Q: What are we starting from?

A: The target is an ABC-type transport auxiliary lipoprotein component domain-containing protein from Sulfurovum: MKKNIAILLIALGLLSGCSSKSDFYQLHPKSAPQADSIKSKRATVIGIAEVEVAEYLRKSEVVTRLSAGRVNVHDKALWAGSLAQNIQTVLAHNISTLLPHYTFLTSPWEEPIDDKYRIYVTIDRFDGYENGKVTLQGRWSLVDKAQNSVLYSESVNYTAQGGKTLDEIVDTQSRLIDRLSRRIASRIRTRI

The starting design is a 64-residue minibinder: NEIVEMMIQTVRGRAFYKEDILEDLEEAEESEENNKTMAELRVQIEFLISILKFLYRLRAALNQ

Modelled complex:
């Protein structure tokens, strides 16, 4: 009698231990005030293509880097949706706030758009380290759609330090996307 | 017209240089001196951008 009760209690305890809660993370605009698009209906249209990310960044789980060759996959910490799409959305939000005289349209488009310029972004590395360091490496370009020519392109390699929790690492990652946004906006202002 | 193109390249280069300095200061440790310098750079950059926009319009008018 007592042995059967003990076995049952152990089994119930094992079943309870299988349930766990996941946390969901998003990148966010930094310090952006009310961030509406421009008010002009005839503003020049700039398209933002789908952001390309390296394969390891396509995971649902938040990944932190332990060393050059080793990562920690946080099976209970998930991106709320696609990281690539989140980067695109935050970039579009930040850049449109900085350049209110342009209209920014993000892919995918349900119908062809008549964009005069297009922005392409590729993210090769976007590492949160467990010590709170974050690195962002990638490339971006501004293309004149009518001339089918590259007006400006460059590689970026940013580093920032923040706190060590996943919340703080994601906040630091958001700061680097803000830095990239400011860089892109700066070059658009001088090139078009 | 080559003179207008030279002016564009010069003003753009100046704006680009000042924007790089601003970016470095935005990432540096905050101080009252840095905040003052950033404010001055922002004013200077806005002025250079306004000149650039004028030069782009001038170039377009000369190509008519």

All structures and binding effects here are model predictions, and experiments might show otherwise.

Q: How does the binder sit?

A: Two of its helices lie against an arginine-rich target helix. On binder helix 1, E19, D20, E23, E26 and E27 form salt bridges along the target's R179, R182, R183, R187 and R189, while F16 rests against R187 and R12 reaches T190 and R191. On helix 2, E46, I49, L52, K53 and Y56 gather around the target's R189, T190 and the loop residue I192. This design is the first baseline, the best so far against which each trial is compared.

Q: What does I49N do?

A: It is predicted to be harmful. The binder's I49 lies against the target's R189 and T190, and with asparagine the complex has no reliable placement. A small polar side chain probably cannot replace that nonpolar contact.

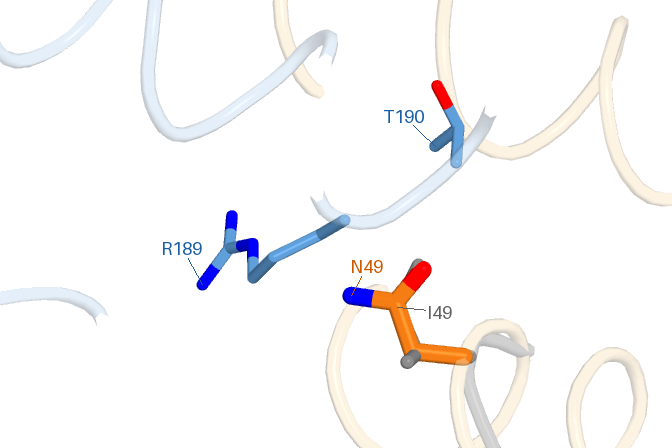
I49N laid onto the earlier pose beside R189 and T190, with the old side chain gray, the new one orange and target residues blue. Dashes in these pictures mark polar contacts in a single prediction; the text follows the consensus of the predictions, so the two can differ.

Q: And D20K with I45Y?

A: This variant is predicted to bind more weakly, and its position is uncertain. In the baseline, D20 pairs with the target's R183 and R187, while I45 only grazes R189. Lysine facing arginines could be repelled, but the bulky tyrosine may also contribute.

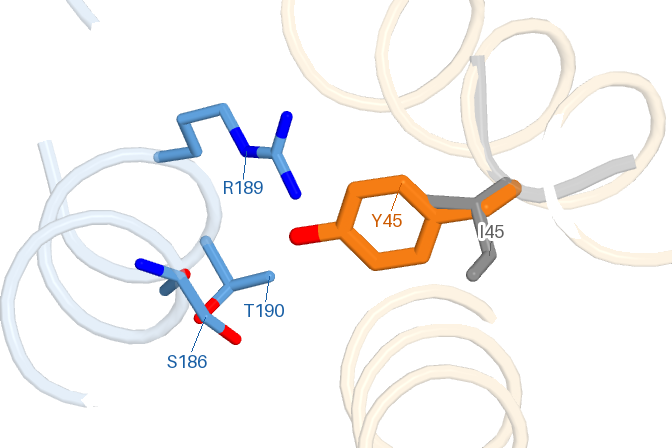
I45Y laid onto the earlier pose, near the target's S186, R189 and T190.

Q: How about E23L with L52Q?

A: The pair is predicted to be harmful. Leucine cannot make E23's salt bridges to the target's R179 and R183, and glutamine puts a polar group where L52 meets T190. No dependable arrangement emerges, and either mutation could be responsible.

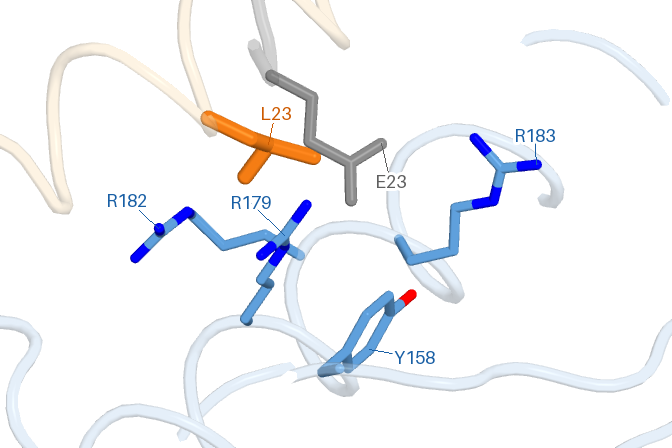
E23L with the target's Y158, R179, R182 and R183.

Q: What happens with E23D?

A: It is predicted to be harmless, and the baseline stays. The shorter acid keeps the target's R179 and trades R183 for R182. The binder's D24 also pairs with R179, while Y56 loses touch with I192. With several arginines nearby, an acid seems able to switch partners.

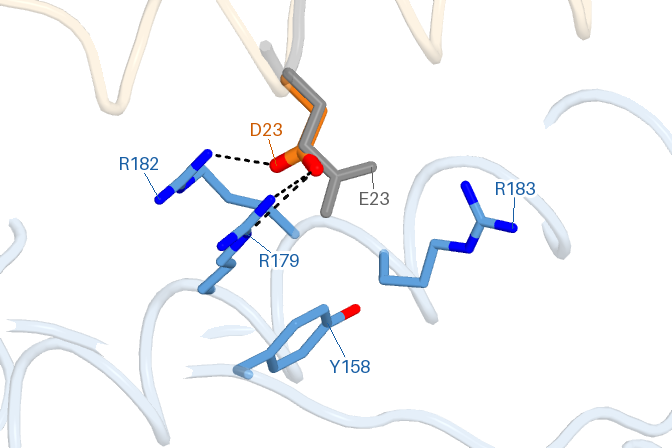
E23D among the target's Y158, R179, R182 and R183.

Q: What about E19Q?

A: The design is predicted to bind more tightly, so Q19 enters the baseline. Glutamate forms salt bridges with the target's R187 and R189 and a hydrogen bond with S186. Glutamine stays against S186, hydrogen-bonding to its backbone and to R187. The contacts alone don't explain why giving up the charge helps.

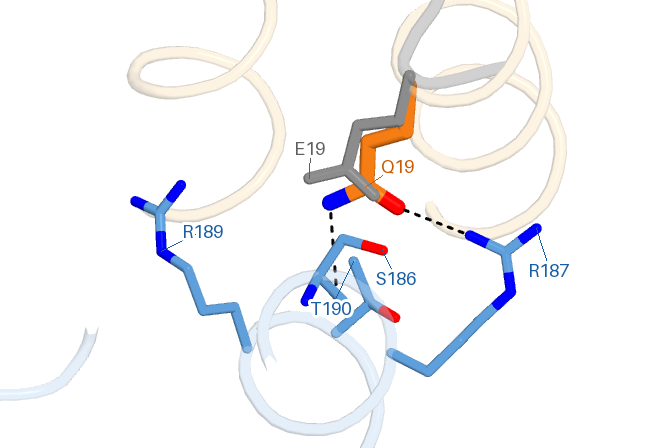
E19Q beside the target's S186, R187, R189 and T190.

Q: And K53H together with Y56F?

A: They are predicted to be helpful, and both are carried forward. H53 keeps lysine's hydrogen bond to the target's R189 backbone but drops the one to I192. F56 lacks tyrosine's bond to the T190 backbone and instead nestles against T190, R191 and I192. The binder's R12 also gains contact with T190. Closer ring packing or less positive charge might account for the gain, but neither mutation is tested alone.

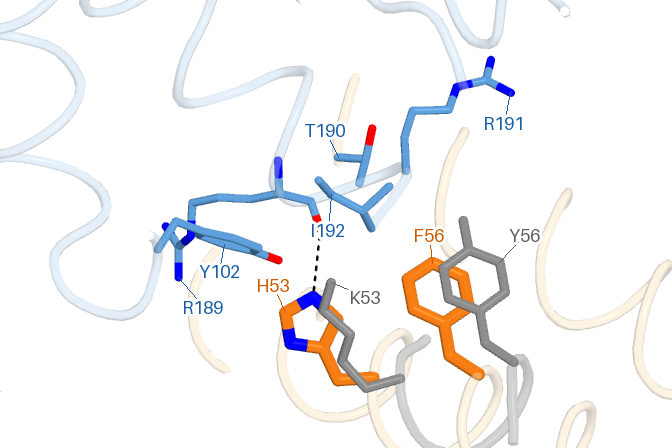
Y56F and K53H with the target's Y102, R189, T190, R191 and I192.

Q: How does E26F fare?

A: It is predicted to weaken binding. Phenylalanine still touches the target's R182, but glutamate's salt bridge to it is gone, suggesting that charge matters here beyond simple contact.

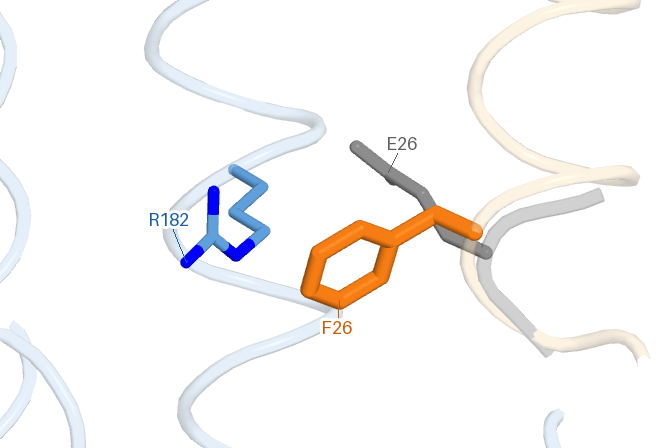
E26F next to the target's R182.

Q: What does F56I do?

A: This variant is predicted to bind much more weakly. Where the ring covers the target's T190, R191 and I192, isoleucine only brushes T190 and I192. The binder's R12 also loses its packing against T190, and E23 its bridge to R179. Being hydrophobic is apparently not enough without a ring's reach and breadth.

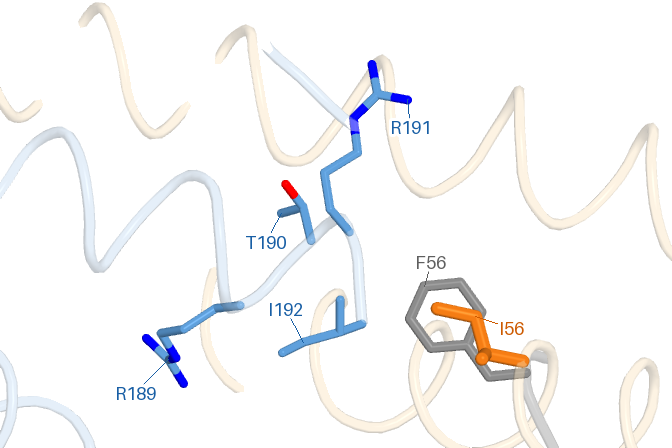
F56I with the target's R189, T190, R191 and I192.

Q: And R12E?

A: It is predicted to bind about as well, and R12 stays. Arginine hydrogen-bonds to the target's T190 backbone but sits near the like-charged R191. With glutamate the binder adopts a different pose, in which E12 pairs with R189 and hydrogen-bonds to H101. That shift makes this a poor test of simply relieving repulsion.

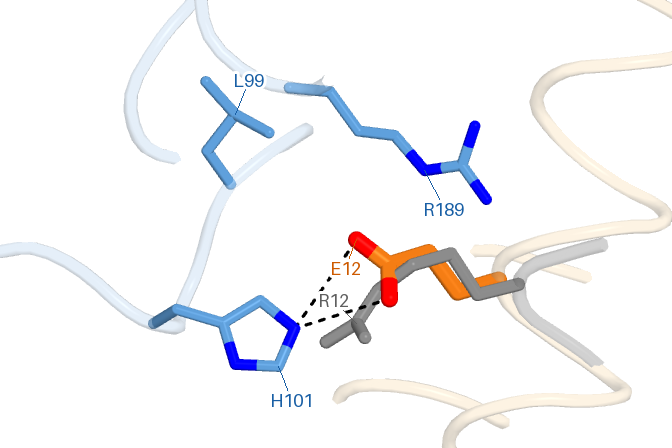
R12E with the old binder laid onto the new pose, near the target's L99, H101 and R189.

Q: What about E23H?

A: It is predicted to be very harmful. In this baseline, E23 hydrogen-bonds to the target's Y158 and forms salt bridges with R179 and R183. Histidine touches the same residues, with hydrogen bonds to Y158 and R179, but has no negative charge. The binder's D24 picks up R179, and R12 loses packing against T190. Since aspartate is tolerated, charge is probably what position 23 needs.

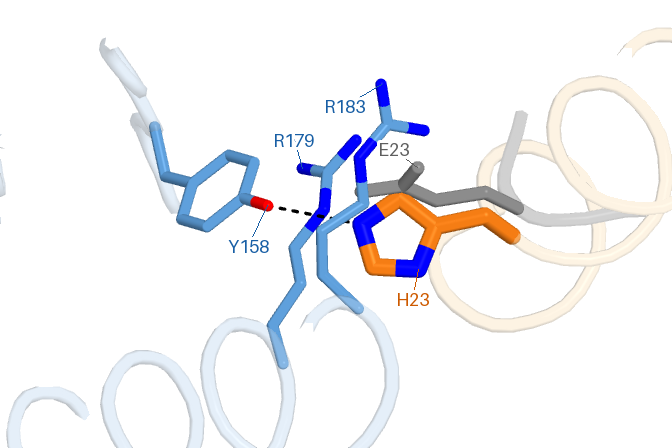
E23H with the target's Y158, R179 and R183.

Q: How does D20S turn out?

A: Binding is predicted to be much weaker. Serine cannot reproduce aspartate's salt bridges to the target's R183 and R187, and the binder's placement becomes uncertain. This lone mutation suggests that the acid is an anchor.

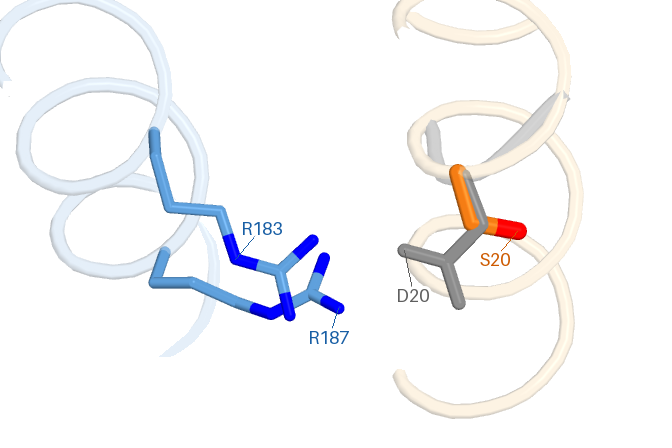
D20S laid onto the earlier pose, facing the target's R183 and R187.

Q: And F16E?

A: The design is predicted to bind much more tightly, and E16 joins the baseline. The ring lies against the target's Y152, R187 and T190. Glutamate leaves Y152 but keeps the others, adding salt bridges to R187 and R191 and a hydrogen bond to T190. Elsewhere, the binder's E23 gains a bond to S186 and loses R179, while R12 packs less against T190 and F56 leaves R191. Matching the arginines' charge seems to outweigh those losses.

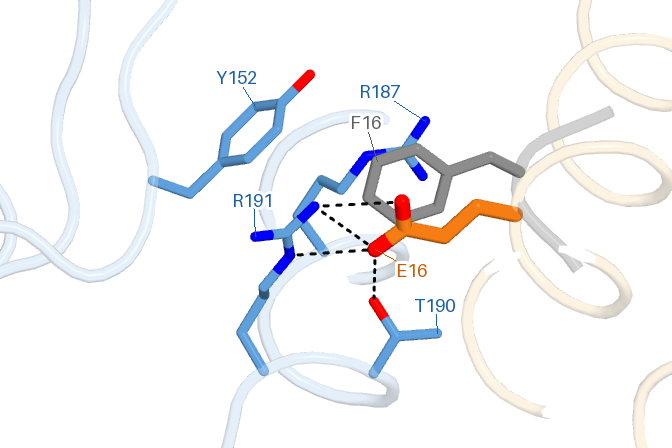
F16E among the target's Y152, R187, T190 and R191.

Q: What does Q19M do?

A: It is predicted to be harmless, and Q19 remains. Methionine rests against the target's S186 and T190, without glutamine's hydrogen bonds to S186 and R187. Those bonds appear dispensable.

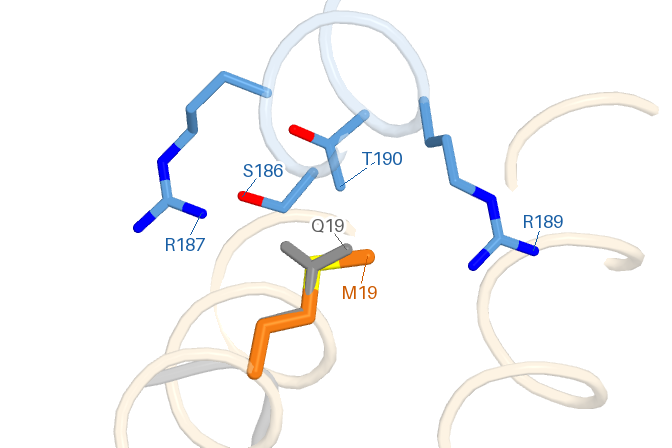
Q19M beside the target's S186, R187, R189 and T190.

Q: And Q19N?

A: Predicted binding hardly changes, so the baseline stands. The shorter amide hydrogen-bonds to the target's S186 but no longer to R187, at no evident cost.

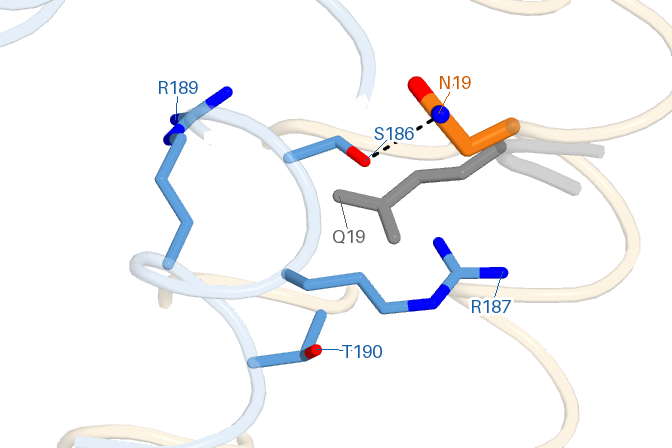
Q19N with the target's S186, R187, R189 and T190.

Q: What about E16Q with L52Q?

A: Together they are predicted to be very harmful. Q16 still touches the target's R187 and T190 but loses the salt bridges and the T190 hydrogen bond. Q52 stays against T190 and bonds to the R189 backbone, which the binder's H53 releases. Losing the charge at 16 is a plausible cause, though L52Q may share the blame.

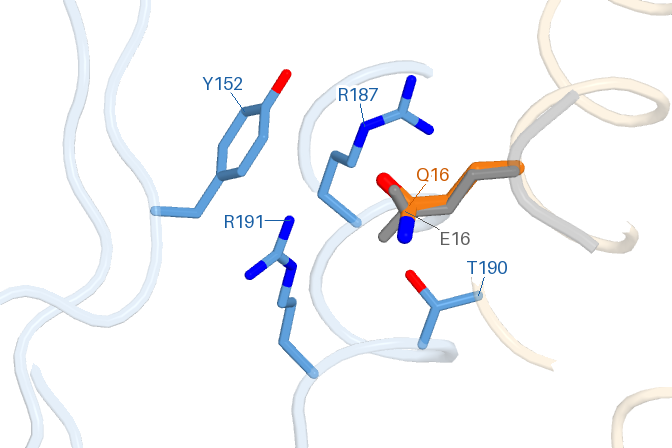
E16Q with the target's Y152, R187, T190 and R191.

Q: How does Q19L fare?

A: It is predicted to bind about as tightly and is not adopted. Leucine leans on the target's S186 without hydrogen bonds, and the binder's F56 regains R191. Position 19 seems to accept varied neutral side chains.

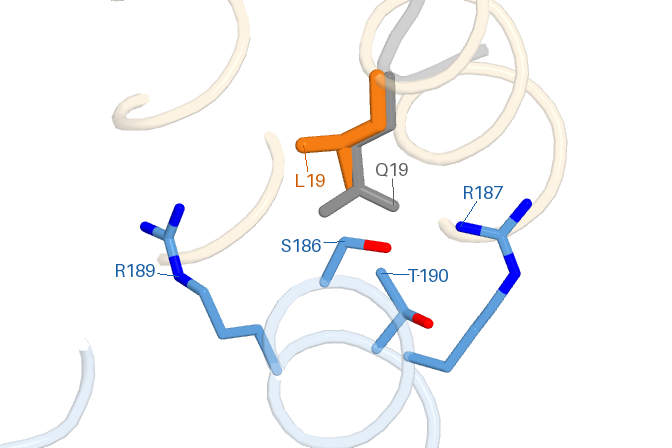
Q19L near the target's S186, R187, R189 and T190.

Q: Which design is best overall?

A: The one carrying F16E, E19Q, K53H and Y56F is predicted to bind much more tightly than the start, with a confidently modelled interface: NEIVEMMIQTVRGRAEYKQDILEDLEEAEESEENNKTMAELRVQIEFLISILHFLFRLRAALNQ

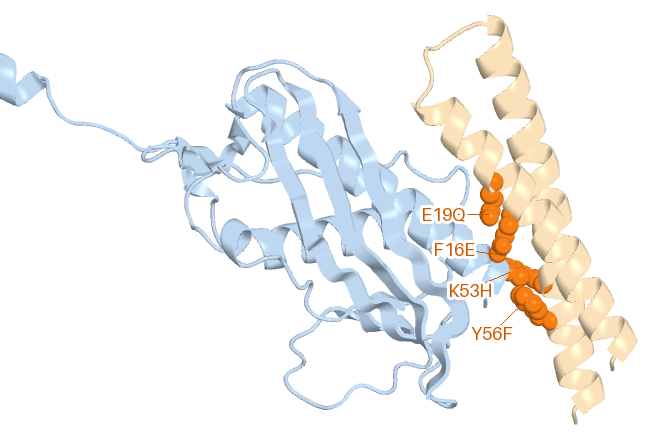
The final complex, with the target pale blue, the binder pale orange and side chains that differ from the start as orange spheres.

Q: What does this target want from a binder?

A: The predictions favor acids along binder helix 1: at 16 facing the target's R187 and R191, at 20 facing R183 and R187, at 23 near R183, and at 26 facing R182. Position 19 is the exception, where glutamine beats glutamate and methionine, asparagine or leucine serves about as well as glutamine.

On helix 2, they favor nonpolar contact with the target's R189 to I192, with isoleucine at 49 and an aromatic ring at 56. H53 and L52 belong to the best design, though their separate contributions are unresolved. They argue against neutralizing the key acids, making 49 small and polar, or replacing the ring at 56 with a shorter branched side chain.